Researcher: Which surface of the target, the flagellar protein FliJ from Halobacteroidaceae, does this 90-residue minibinder cover?

The target sequence is MQQFDFKMEKVLDYRQQEEDMIQQELTKIQSVLKKEKEKLNKLVTNKCEIQTKLKEKESNGINLQQAVMYRDHLEVLAAEIEEQKQVVAQIKEEFEKCRSRLLDKTKECKMLNKLKERQFANYKEEFLKEEQKNIDELATNNFIRQADNNQAVI

The starting binder is MSDERADLLAFFTAAYIAAEKDPDDEAALDRMEEASGDPGLLDRGFEAFEDYADENMGEAWMRLSSSELLAELMEENPEVRRKAEEILAQ

The predicted pose of the binder on its target:
């Protein structure tokens, strides 16, 4: 009986390599997304700190020059925050597209592996049937040889 | 192509398409086989597809997804397409 042969083994190997490549791409995008989200969080935190300092100075008496400086800084931070939000949103879109590609490839690999497992189970069943047939044939041949030897003595 | 081979290819094609429509349904292939009343039909269908691909597609397997391979099968074999569409309409 022949060895087990899954004819789509090369296709499965290529699909698994593609899955690995897409996973690596997704990991890179995820790292960039995390970094850009951290930048956004720092900008928001910085803006909140400056708003708090302005509030404290307004309560204690602020001169006009200081008030203008705080207000101008807050406007720059607000613009930077909106810019960074757009960067994060664009990278989130790239992440979801890449994740969708990975999910499709993973399902394809799972289906091929499931089909391979079914074929191997069938192969194993046929192998055991052939082993039993060969055992039965050997027992029959031994019986015939013993009978022929007994006849030759006569 | 023999009617038996076309039936096997059509069932496998229909089962794969149905399973692909609901990617979170991991048991879709098993349910299609149970609904057929033939517990070995999916395995024989896949073996027929492997034989077809081996005979007709060569290295094209490397360039195409499973969905693209089945689409090419159906394009080259209108009888298989018709039978697969009938199975999916049920």
């Amino acid at each position: 009986m022949q060895q087990f042969d899954f004819k789509m083994e090369k296709v499965l190997d290529y699909r698994q390599q593609e899955e690995d490549m897409i996973q690596q791409e997704l990991t890179k995008i995820q790292s960039v997304l995390k970094k850009e989200k951290e930048k956004l969080n720092k900008l928001v935190t910085n803006k909140c700190e400056i708003q708090t300092k302005l509030k404290e100075k307004e309560s204690n008496g602020i001169n006009l020059q200081q008030a203008v400086m705080y207000r101008d800084h807050l406007e720059v931070l607000a613009a930077e925050i909106e810019e960074q939000k757009q960067v994060v949103a664009q990278i989130k879109e790239e992440f979801e597209k890449c994740r969708s590609r990975l999910l499709d490839k993973t399902k394809e690999c799972k289906m091929l592996n499931k089909l391979k497992e079914r074929q191997f189970a069938n192969y194993k069943e046929e192998f055991l049937k052939e082993e039993q047939k060969n055992i039965d044939e050997l027992a029959t041949n031994n019986f015939i040889r013993q009978a022929d030897n007994n006849q030759a003595v006569i | 192509m023999s009617d038996e081979r076309a039936d096997l290819l059509a069932f496998f094609t229909a089962a794969y398409i149905a399973a692909e429509k609901d990617p979170d349904d991991e048991a879709a292939l098993d349910r299609m086989e149970e609904a057929s009343g033939d517990p070995g039909l999916l395995d024989r269908g896949f073996e027929a597809f492997e034989d077809y691909a081996d005979e007709n597609m060569g290295e094209a397997w490397m360039r195409l997804s499973s969905s693209e391979l089945l689409a090419e099968l159906m394009e080259e074999n209108p009888e298989v397409r018709r039978k697969a569409e009938e199975i999916l309409a049920q």

Modeller: It covers two helical stretches and a loop near the target's N-terminus. There the target offers nonpolar F6, M8, V11, M111 and L115, along with positively charged K7, K10, R15, K107 and R118. The structures are predictions, and every verdict on binding is computed from their interfaces, not measured.

Researcher: Take the starting binder as the reference, until a mutant outranks it. What does M62D, in helix 4, do?

Modeller: Predicted affinity decreases. The binder's M62 lies against target K10, and the aspartate mutant has no reliable placement. A negative charge near lysine sounds attractive, but the useful contact is probably with the lysine's hydrocarbon stem, which a short carboxylate covers poorly.

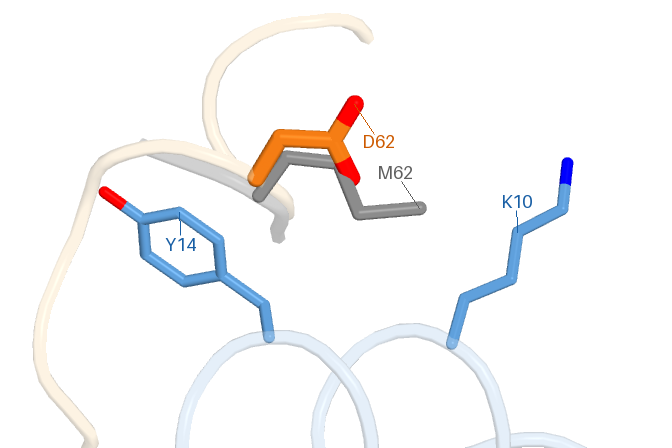
M62D beside target K10 and Y14, with the old side chain in gray, the new one in orange and target residues in blue. Throughout, dashed lines are the polar contacts of just the one model drawn; the discussion ignores those that don't recur across predictions.

Researcher: And W61Y, next door?

Modeller: This mutant scores below the reference. W61 rests on target M8 and V11, and with tyrosine the binding arrangement becomes uncertain. Tyrosine's polar hydroxyl may be a poor match for those two nonpolar partners.

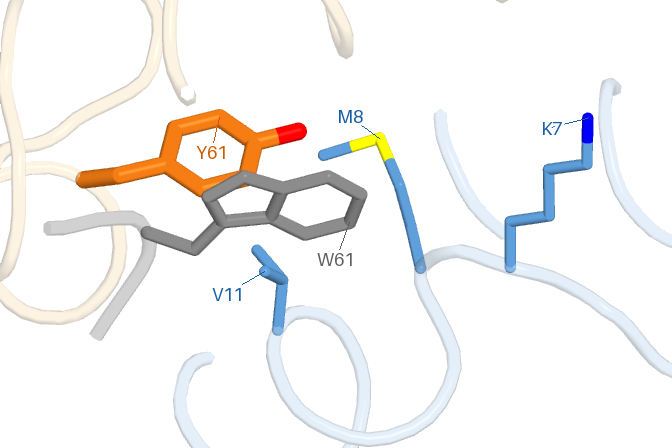
W61Y with target K7, M8 and V11.

Researcher: How does E33Q, in helix 2, fare?

Modeller: It is predicted to bind more weakly. E33 forms a salt bridge with target R118, and the mutant yields no dependable complex. Glutamine keeps roughly the same shape without the charge, so the charge is probably what matters.

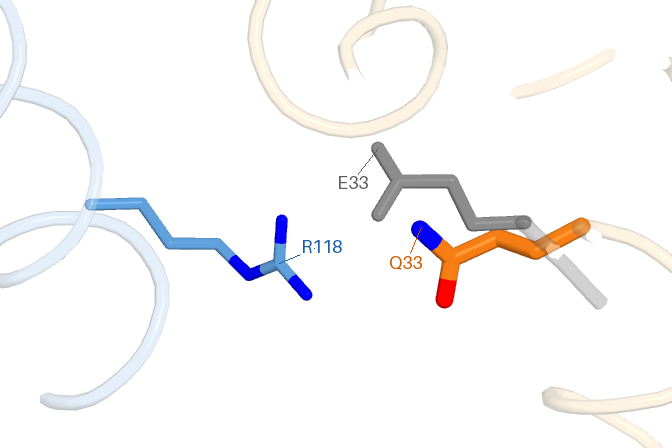
E33Q near target R118, with the mutant laid onto the reference's pose.

Researcher: What about E33Y together with F46S, in helix 3?

Modeller: Predicted affinity is lower. The pair removes both the carboxylate facing target R118 and a ring that touches target F6, M8, L115 and Q119. Where the mutant sits is unclear, and either replacement could be responsible.

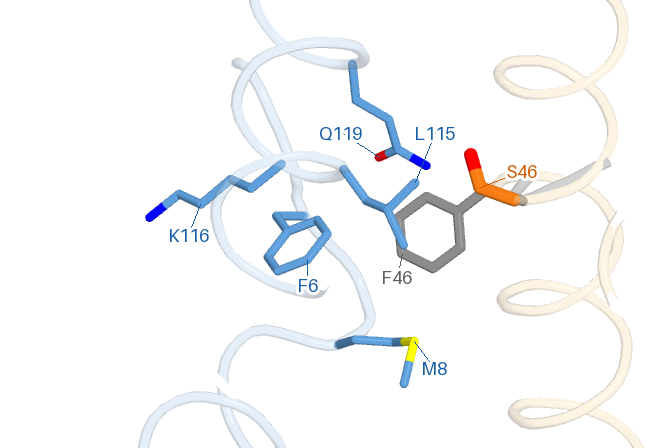
F46S among target F6, M8, L115, K116 and Q119, with the mutant laid onto the reference's pose.

Researcher: What happens with F12M, in helix 1?

Modeller: The mutant scores below the reference. F12 leans on target L115, while methionine's contacts cannot be assigned with confidence. Both are nonpolar, so the ring's rigidity or breadth may be what is missed.

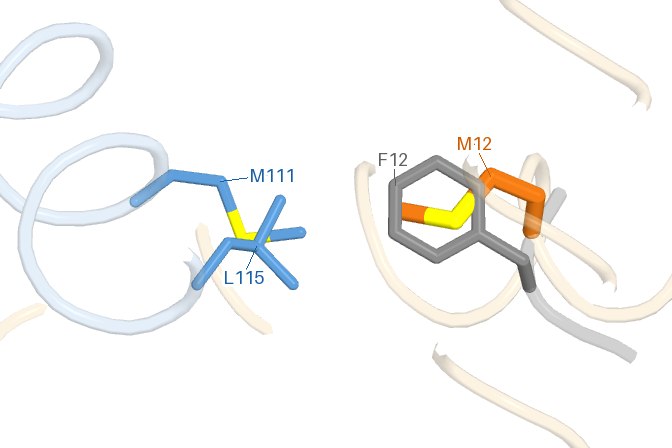
F12M beside target M111 and L115.

Researcher: And F49E, in helix 3?

Modeller: Predicted affinity decreases. F49 covers target M8, and no trustworthy arrangement emerges with glutamate. Burying a charge against methionine would mean shedding water with no opposite charge in return, a likely cause.

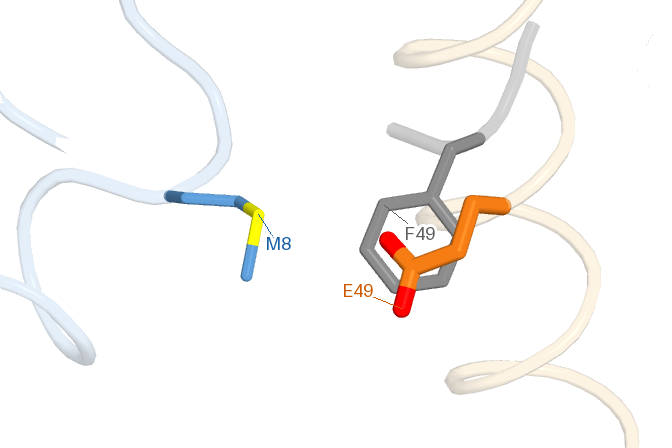
F49E next to target M8.

Researcher: How does F46I compare?

Modeller: It is predicted to bind more weakly. F46 reaches both the target's loop, at F6 and M8, and its helix, at L115 and Q119. The mutant's position is unresolved, but isoleucine is shorter and branches near the backbone, so it may fail to span them.

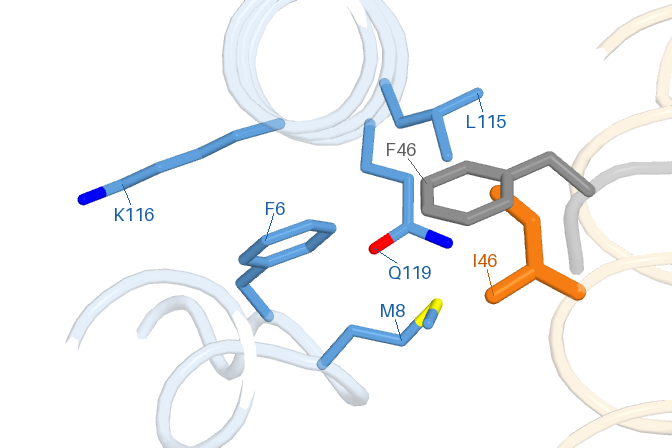
F46I among target F6, M8, L115, K116 and Q119.

Researcher: What do L42S and E50K, both in helix 3, do together?

Modeller: Predicted affinity is lower. L42 lies along target R118, while E50 touches target K7 and M8 and hydrogen-bonds to Q119. The mutant cannot be placed reliably. Serine offers less packing surface and lysine could repel K7, but their effects cannot be separated.

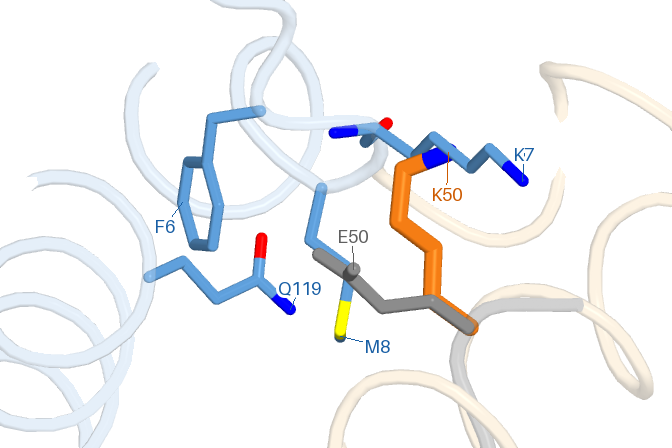
E50K near target F6, K7, M8 and Q119, with the mutant laid onto the reference's pose.

Researcher: And F46L?

Modeller: It scores below the reference, which is still the starting binder. The contacts that F46 makes around target M8 and L115 give way to an uncertain complex. Since leucine and isoleucine both fall short, nonpolar character alone seems insufficient, and the flat ring probably fits best.

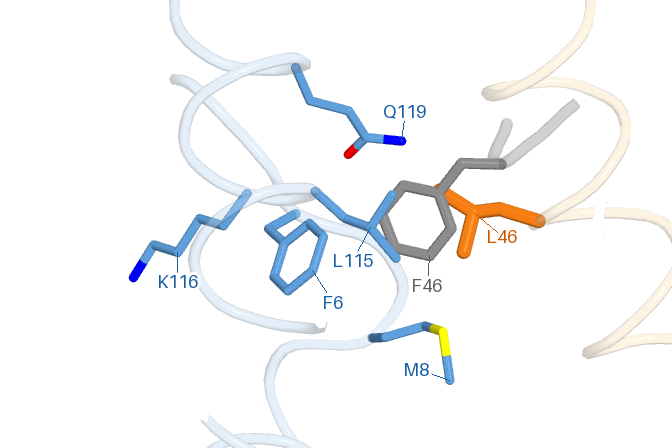
F46L among target F6, M8, L115, K116 and Q119.

Researcher: What about Y16F, in helix 1, with M62W?

Modeller: Predicted affinity is essentially unchanged, so neither replacement is kept. F16 touches target M111 as tyrosine does, and W62 adds target V11 to the K10 contact. Binder A19, D24 and E26 gain contacts with target M111, K110 and K114, respectively. Meanwhile binder F12 leaves target L115, F46 leaves target F6, and D43 loses its salt bridge to target R118. The gains and losses may cancel.

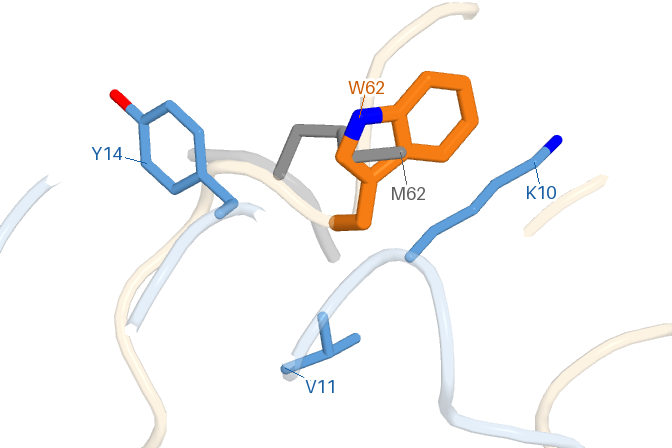
M62W with target K10, V11 and Y14.

Researcher: How does W61L fare?

Modeller: Predicted affinity increases, and this mutant becomes the reference. L61 gives up tryptophan's contact with target M8, keeps V11 and adds a backbone hydrogen bond to target R15. Binder M62 now also reaches V11, and A19 meets target M111. A compact, nonpolar side chain may let helix 4 settle more comfortably.

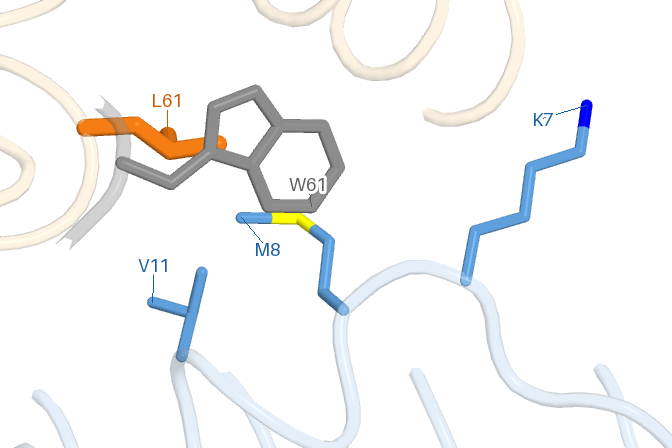
W61L with target K7, M8 and V11.

Researcher: On that background, what about D25N, in helix 2, with F46I?

Modeller: The pair is predicted to bind more weakly. D25 only grazes target K114, whereas F46 contacts target F6, M8, L115 and Q119, and the mutant has no well-defined placement. The earlier result for F46I makes it the likelier cause, but the effect of D25N alone is unknown.

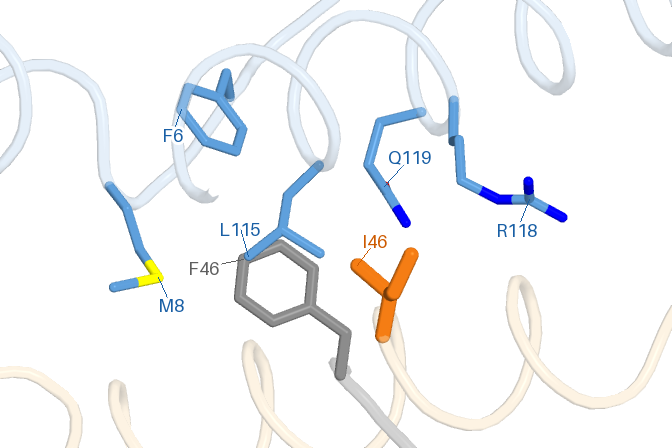
F46I among target F6, M8, L115, R118 and Q119.

Researcher: And L61F?

Modeller: It scores below the reference, so leucine stays. F61 keeps the contact with target V11 and the backbone bond to R15, and regains M8, while binder S66 adds a hydrogen bond to target E108. These contacts do not explain the drop, though leucine now outranks tryptophan, tyrosine and phenylalanine here.

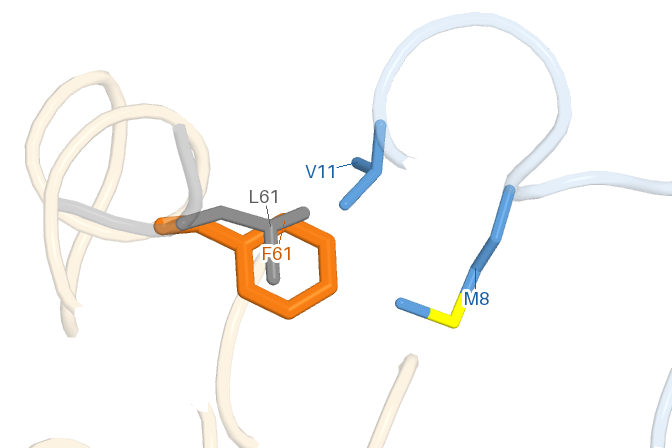
L61F beside target M8 and V11.

Researcher: What does E47A, in helix 3, do?

Modeller: Predicted affinity stays about level, and the replacement is not carried forward. E47 just brushes target Q119, and alanine makes no consistent contact, so this side chain appears to contribute little.

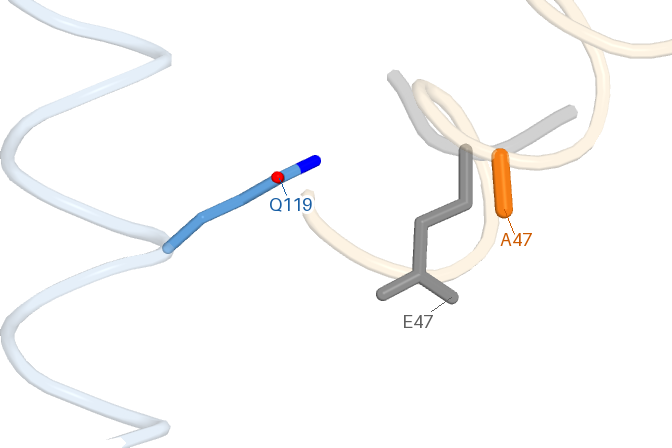
E47A near target Q119.

Researcher: What happens with D25P?

Modeller: Predicted affinity is far higher, making this the new reference. Where aspartate hardly reaches target K114, proline sits against target K107 and M111. Binder E20 and D22 gain backbone hydrogen bonds to K107 as P23 loses its contact there, and binder E26 meets target K110. Proline often suits the start of a helix, and here it may steady the preceding loop while adding a nonpolar surface.

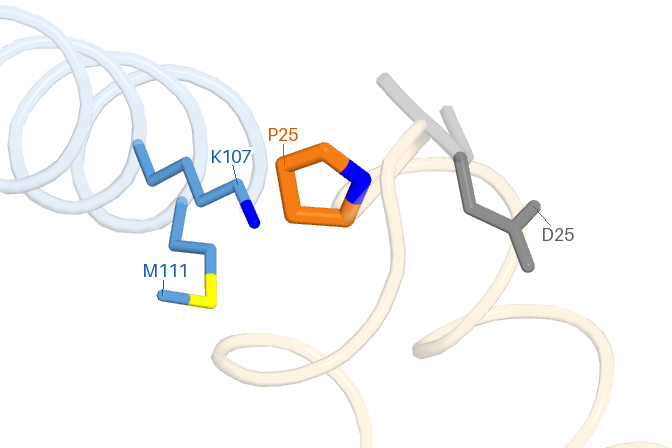
D25P with target K107 and M111, with the old binder laid onto the new pose.

Researcher: How does L42W compare?

Modeller: It scores far below the reference. L42 nestles against target L115 and R118, and with tryptophan no convincing complex is predicted. The large double ring probably overfills that space, and leucine is retained.

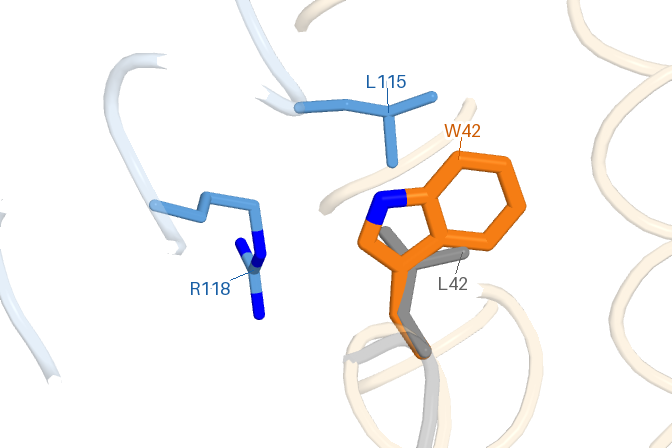
L42W beside target L115 and R118.

Researcher: And Y16T with A19G, both in helix 1?

Modeller: This mutant is predicted to bind more tightly, and both replacements are kept. T16 still contacts target M111, while G19 trades alanine's packing on M111 for a faint touch of it and target K107. Binder P25 gains target K110 and L61 lies against both target M8 and V11, although S66 loses a hydrogen bond to target E108. Smaller side chains may let the binder seat better, but neither replacement can be credited alone.

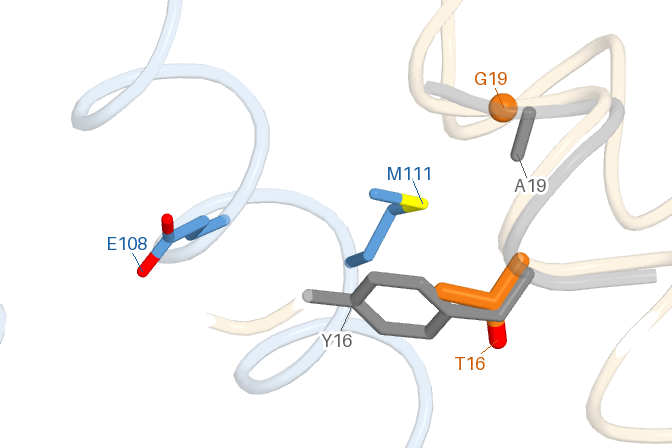
Y16T and A19G with target E108 and M111.

Researcher: Which design ranks highest overall?

Modeller: The one carrying Y16T, A19G, D25P and W61L. Its interface is confidently modelled, and its predicted affinity is far higher than the starting binder's.

Its sequence is MSDERADLLAFFTAATIAGEKDPDPEAALDRMEEASGDPGLLDRGFEAFEDYADENMGEALMRLSSSELLAELMEENPEVRRKAEEILAQ

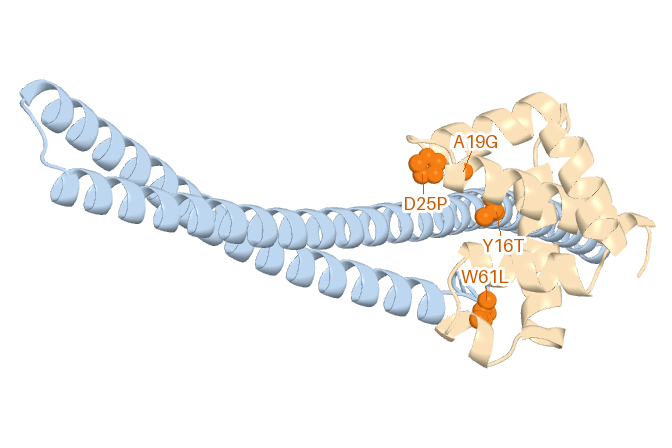
The whole final complex, with the target in pale blue, the binder in pale orange and side chains that differ from the start as orange spheres.

Researcher: So what does this target want from a binder?

Modeller: The predictions favor a closely fitted nonpolar core. Binder F46 spans target F6, M8, L112, L115 and Q119, supported by F12 and L42 on target L115 and by F49 on target M8. Leucine suits binder position 61, facing target M8 and V11, and position 62 seems to need a sizeable nonpolar side chain along target K10. Near target K107 and M111, the preference is for proline at 25 and the small pair T16 and G19.

Around that core, acidic binder residues meet the target's positive charges: D30, E33 and D43 pair with R118, and D51 with K7, although only E33 is probed by a replacement. The predictions argue against neutralizing E33, putting acids at 49 or 62, swapping the rings at 12 or 46 for aliphatic chains, and placing tryptophan at 42 or an aromatic ring at 61.